The target is an Asp23/Gls24 family envelope stress response protein from Rhodococcus.

Target sequence: MTTPAEPAELAAAAALQVPGVAELHGGAFGEVATYLPGRRVTGIRLGADTCAVHLVVEYPADLYAVAAAVRDRLRPLVGVPVDVTIEDLRTPSPDGEHPTSEVTQ

Starting binder sequence: GKEIIIRKQKGPGEELIIRADKNTLTVEYKGLKVKILFKDQSPEEVLLKIKFLVENGIIEELSEEFEKVLSENKFPSIIEEIKELFQ

Here is the predicted structure of the unmutated complex.
């Protein structure tokens, strides 16, 4: 016996399947989340009138295309308009190695 | 810290909002909100992100306020490269 998936959980799974999306992001203070009995969906804040989705996107990417794809996939799952925020852009590791050109300031 | 907010009306329903503090730059335009972290980011990483915003038509000019944000966050070296994007 399994608990049926909630719309926010379906939305999180769908967002992660969009090419270019690296992960969901809960905001600087963990404030972007949907709270369910006994669990939390990070990166999705599902409200009565809108659904906020916060992402980390792999760079380089067509940012509007990624956002549009996320909106299109999530809208039927959550039933309200979807607002996308990109919290960060992440580059793929070039060859998985080494002190590349990263500099900490 | 101090937050700088730049608002520019680009057309009906098309407001550009740039918010900056010592740690982050946030740009909102045409339904997309993108954050750029200054902390722990190389100047090259920040430049690439800004180039993408320029390429997507989100940032069309380098305002004095925006230049100040970059200078105050120890990224003066990329200001000249950003200016070249608008040549």
């Amino acid at each position: 016996m399994t608990t049926p998936a909630e719309p926010a959980e379906l939305a999180a799974a769908a967002a992660l399947q969009v090419p270019g999306v690296a992960e969901l992001h809960g905001g600087a203070f963990g404030e972007v989340a949907t709270y369910l009995p006994g669990r939390r969906v990070t990166g999705i804040r599902l409200g009565a009138d809108t659904c906020a989705v916060h992402l980390v996107v792999e760079y380089p990417a067509d940012l509007y295309a990624v956002a549009a794809a996320v909106r299109d996939r999530l809208r039927p799952l959550v039933g309200v308009p979807v607002d996308v925020t990109i919290e960060d852009l992440r580059t793929p590791s070039p060859d998985g190695e080494h002190p590349t050109s990263e500099v900490t300031q | 810290g101090k937050e700088i907010i730049i608002r520019k009306q680009k057309g009906p329903g098309e407001e550009l909002i740039i918010r900056a503090d010592k740690n982050t730059l946030t740009v909102e335009y045409k339904g997309l909100k993108v954050k750029i972290l200054f902390k722990d980011q190389s100047p090259e990483e920040v430049l690439l992100k800004i180039k993408f915003l320029v390429e997507n038509g989100i940032i069309e000019e380098l305002s004095e306020e925006f230049e100040k944000v970059l200078s105050e966050n120890k990224f003066p070296s990329i200001i000249e490269e950003i200016k070249e994007l608008f040549q």

All structures and outcomes here are computational predictions, untested by experiment.

## Variant 1: position 40

Replacing D with E at binder position 40 is predicted to give looser binding than the starting design, our first incumbent (the best design so far). Neither side chain makes steady contact with the target from this loop, so the contacts do not explain the loss.

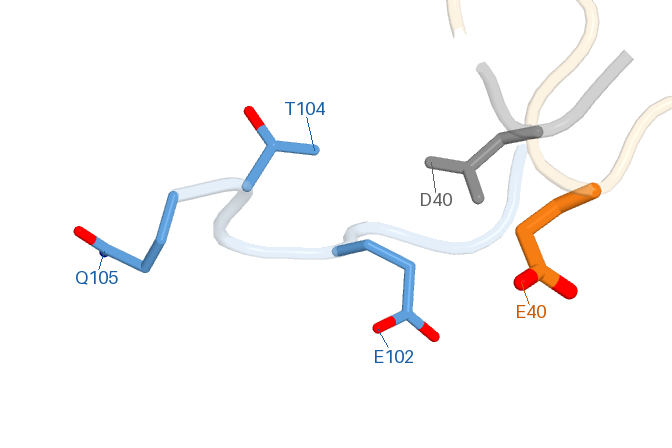
D to E at position 40 near target E102, T104 and Q105, with the old side chain gray, the new one orange and target residues blue. Only one of the repeated predictions is pictured each time, with dashes for its possible hydrogen bonds; the discussion ignores those that don't recur across predictions.

## Variant 2: position 34

V to L at position 34 looks like a step backward in the model. V34, in the binder's fourth strand, packs against target I86, whereas the leucine variant cannot be placed reliably on the target. Valine is compact and favors strands, and its shape may matter here as much as its hydrophobicity.

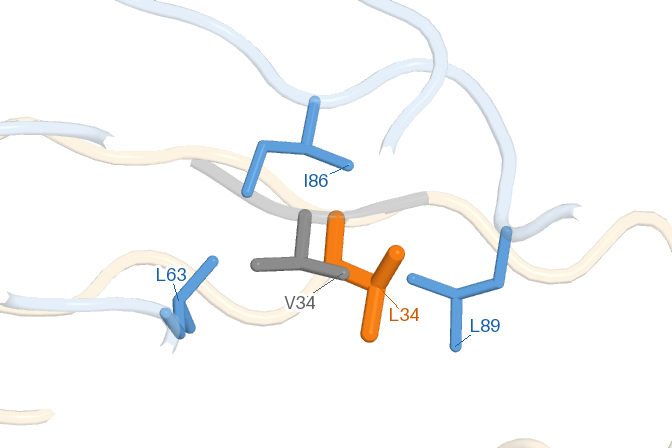
V to L at position 34, with target L63, I86 and L89.

## Variant 3: position 58

Modeling suggests that with I to Y at position 58, the binder loses much of its affinity. I58 lies in a loop and rests against Y64 on a target helix. With tyrosine, the binding arrangement becomes uncertain, perhaps because the space beside Y64 cannot take a large ring. Isoleucine stays.

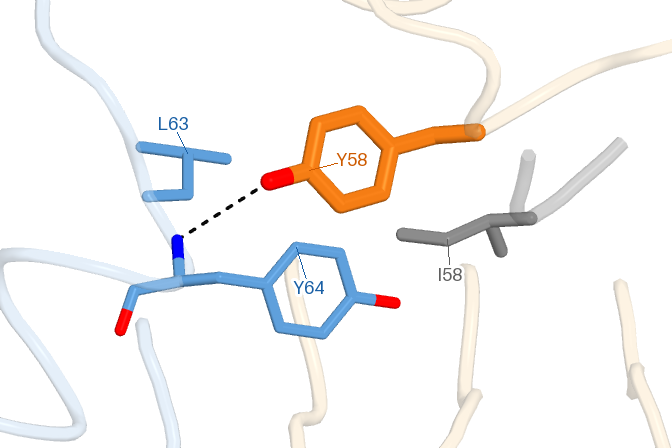
I to Y at position 58, with target L63 and Y64.

## Variant 4: position 74

Judged against the incumbent, K to A at position 74 leaves predicted binding about the same. Neither residue engages the target steadily from this loop. Binder I58 picks up a contact with target L63, but without evident benefit, and the replacement is not kept.

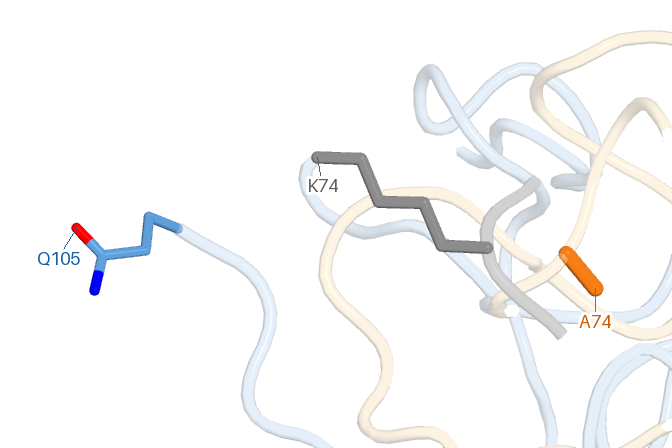
K to A at position 74, with target Q105.

## Variant 5: position 56

If N to A were made at position 56, binding would be expected to weaken. N56, in the binder's first helix, only grazes target D62 and Y64, yet the alanine variant has no dependable docking position. The polar amide may do more than these light contacts suggest.

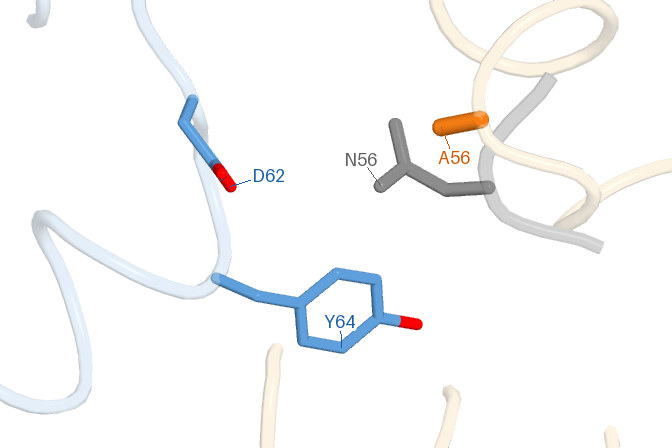
N to A at position 56, with target D62 and Y64.

## Variant 6: position 49

K to D at position 49 is predicted to be a major setback. From the first helix, K49 forms a salt bridge with target D88 and packs against L89. With aspartate, the model finds no convincing complex. The likely cause is loss of the long, positive side chain, with a negative charge near D88 possibly adding repulsion.

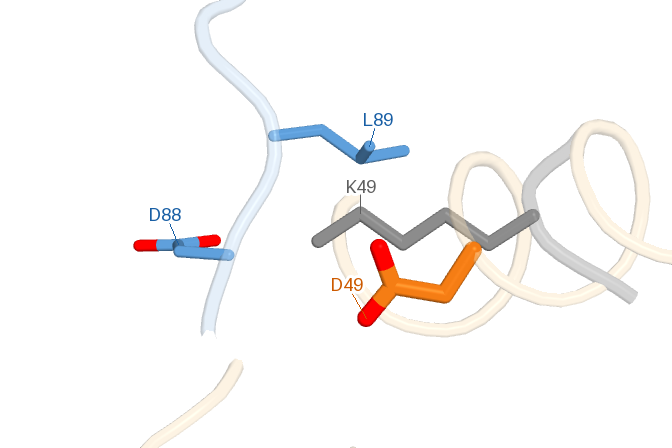
K to D at position 49, with target D88 and L89.

## Variant 7: position 34

The variant with V to G at position 34 is predicted to bind far more loosely than the incumbent. Glycine has no side chain to set against target I86, and the binder's placement becomes unreliable. Its flexibility may also unsettle the strand, where neighboring K33 and K35 form backbone hydrogen bonds with I86. Together with the leucine result, this suggests a site fitted to valine.

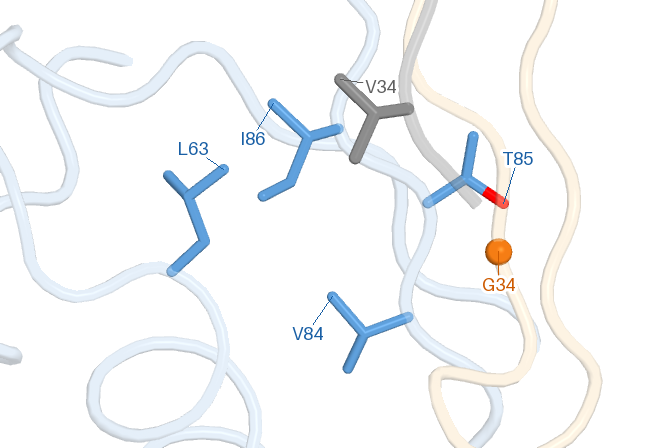
V to G at position 34, laid onto the earlier design's pose, with target L63, V84, T85 and I86.

## Variant 8: position 53

L to I at position 53 looks like a large improvement in the model. L53, in the first helix, only brushes target L63, while I53 packs against target L89. Nearby, binder F52 gains contact with target E58, and binder E55 with target Y59. Moving the side chain's branch closer to the backbone may seat this whole stretch of helix better. The variant becomes the incumbent.

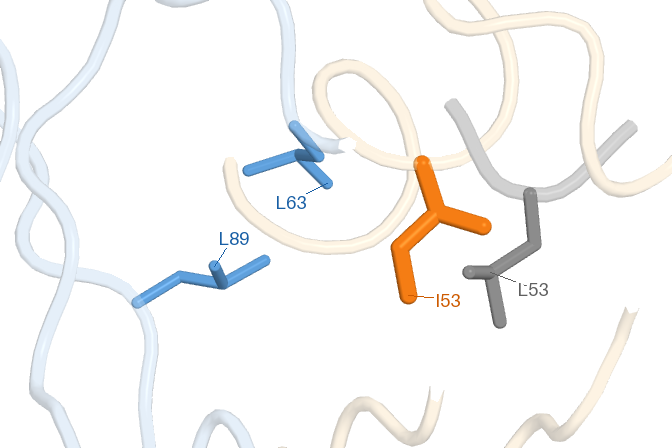
L to I at position 53, with target L63 and L89.

## Variant 9: position 49

Modeling suggests that with K to L at position 49, affinity falls steeply. Leucine could in principle pack against target L89 as lysine does, but it cannot form the salt bridge with D88, and no reliable complex emerges. Since this replacement adds no negative charge, repulsion alone is unlikely to explain the sensitivity of the position.

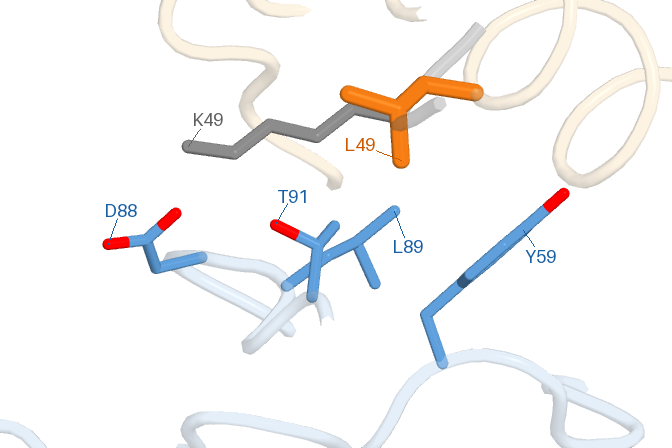
K to L at position 49, with target Y59, D88, L89 and T91.

## Variant 10: position 30

Compared with the incumbent, K to L at position 30 makes little difference to predicted binding. Both residues pack against target Y64 from a binder loop. The contact probably uses the hydrocarbon part of lysine, which leucine can imitate. The incumbent keeps K30.

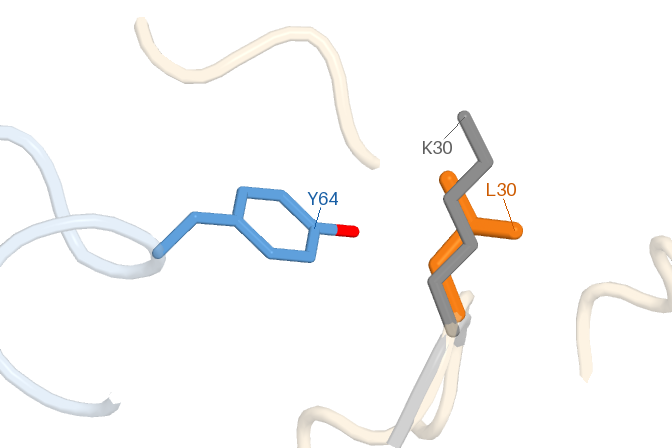
K to L at position 30, with target Y64.

## Variant 11: position 37

If L to P were made at position 37, binding would be expected to improve. L37, in the fourth strand, scarcely reaches target D88, whereas P37 packs against it. Proline often disrupts strands, but this one lies beyond the backbone pairing made by K33 and K35, and its rigid ring may hold a useful local shape. The new incumbent carries both I53 and P37.

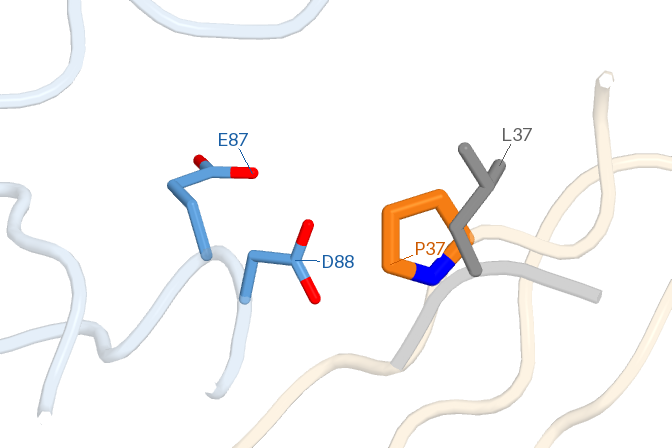
L to P at position 37, with target E87 and D88.

## Variant 12: position 49

K to V at position 49 is predicted to be a severe setback. Valine is too short and nonpolar to reproduce lysine's salt bridge with target D88, and the docking is again uncertain. Aspartate, leucine and valine all lack lysine's reach and positive charge, the simplest explanation for their shared outcome.

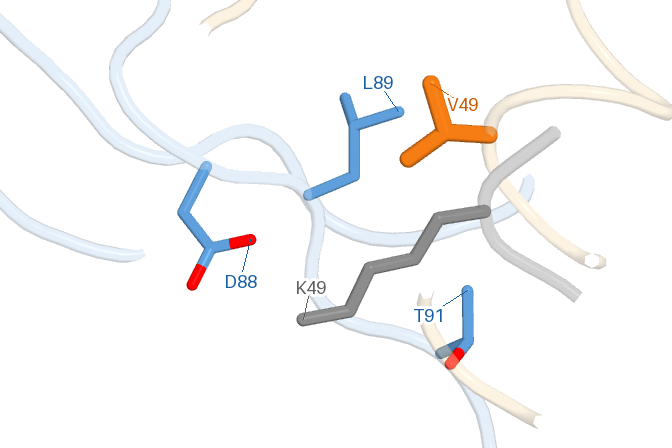
K to V at position 49, laid onto the earlier design's pose, with target D88, L89 and T91.

## Variant 13: position 52

The variant with F to W at position 52 is predicted to bind more loosely than the incumbent. F52, in the first helix, packs against target E58, Y59, P60, A61, L63 and L89. Tryptophan keeps these contacts, reaches V57 and hydrogen bonds to the A61 backbone, while binder K49 gains contact with target T91.

However, binder E55 loses its hydrogen bond and packing with target Y59, and binder N56 loses its hydrogen bond to the A61 backbone. The larger ring seems to gain contacts at its neighbors' expense, and F52 is retained.

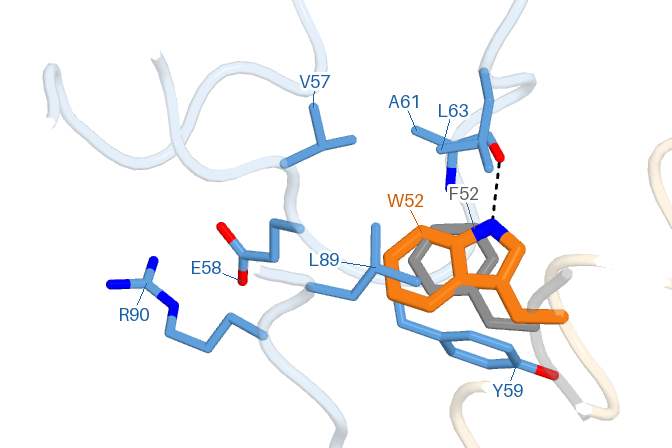
F to W at position 52, with target V57, E58, Y59, A61, L63, L89 and R90.

## Variant 14: position 58

I to V at position 58 looks like an improvement in the model. Valine still packs against target Y64, and binder I53 loses its contact with target L89, so the contacts offer no clear reason for the gain. A preference for a small side chain would fit both this result and the tyrosine one. V58 joins I53 and P37 in the incumbent.

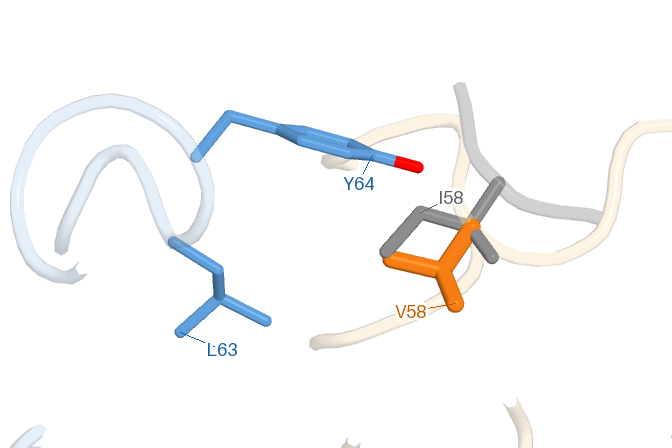
I to V at position 58, with target L63 and Y64.

## Variant 15: position 29

Modeling suggests that with Y to H at position 29, the binder loses affinity. Both residues make a backbone hydrogen bond to target Y64 from the binder's third strand, so the contacts leave the decline unexplained. Tyrosine may support the binder's own fold better, and it stays.

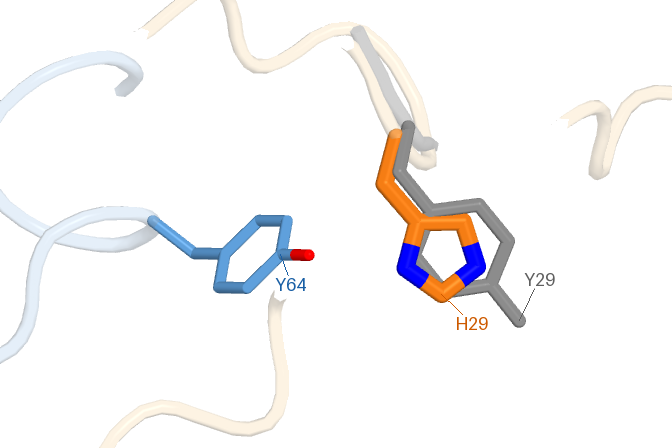
Y to H at position 29, with target Y64.

## Variant 16: position 48

Judged against the incumbent, L to E at position 48 diminishes predicted binding. L48, in the first helix, packs against target T91, while glutamate only skims T91 and Y59. Binder E55 also loses its hydrogen bond and packing with Y59. A charged group probably suits this patch less well than a nonpolar one, and leucine is kept.

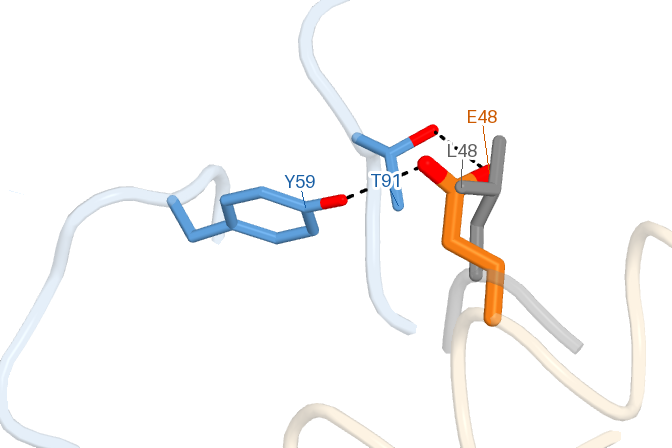
L to E at position 48, with target Y59 and T91.

## Variant 17: position 44

If E to M were made at position 44, binding would be expected to stay about the same. E44, in the first helix, has only marginal contact with target P94. Methionine packs against that proline, but binder E55 stops packing against target Y59. The changes may offset each other, and the replacement is not adopted.

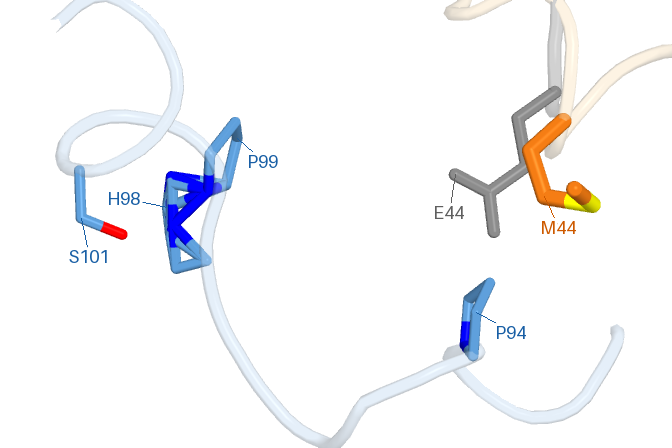
E to M at position 44, with target P94, H98, P99 and S101.

## What the target wants from a binder

The best design is variant 14, which combines L to P at position 37, L to I at position 53 and I to V at position 58. It is predicted to bind far better than the starting design, and its interface is modeled with confidence.

Final binder sequence: GKEIIIRKQKGPGEELIIRADKNTLTVEYKGLKVKIPFKDQSPEEVLLKIKFIVENGVIEELSEEFEKVLSENKFPSIIEEIKELFQ

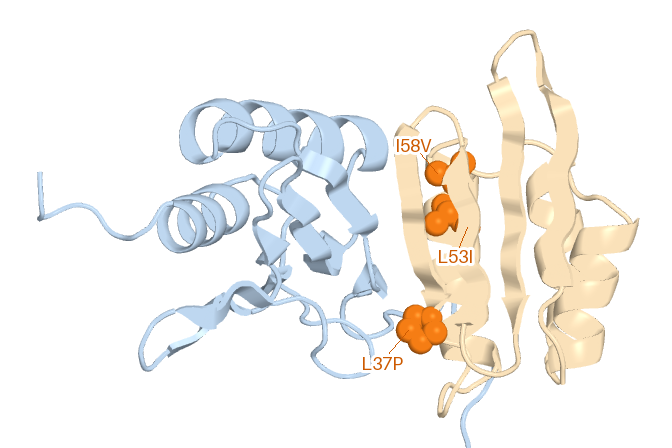
The final complex, with the target pale blue, the binder pale orange and the side chains that differ from the start as orange spheres.

The predictions favor a binder strand paired with the target's strand at I86. Binder K33 and K35 supply the backbone hydrogen bonds, and K35 adds a salt bridge with target E87. Position 34 favors valine, against target I86 and L89, over either leucine or glycine. Position 37 favors proline, against target D88.

On the binder's first helix, the predictions strongly favor lysine at position 49, paired with target D88, and disfavor the acidic and nonpolar residues tried there. They favor nonpolar leucine at 48 and isoleucine at 53, although I53's contact with target L89 does not persist. Position 52 favors phenylalanine, covering target E58 to A61, L63 and L89. Tryptophan is best avoided there, as it appears to disturb the polar neighbors: binder E55, which hydrogen bonds to target Y59, and binder N56, which bonds to the target backbone at A61 and L63.

Around target Y64, the predictions favor a small aliphatic residue at binder position 58, where tyrosine is costly. They prefer tyrosine to histidine at 29 and accept lysine or leucine at 30. Throughout, the favored side chains fit closely while preserving the salt bridges and hydrogen bonds around them, and added bulk or hydrophobicity alone brings no predicted gain.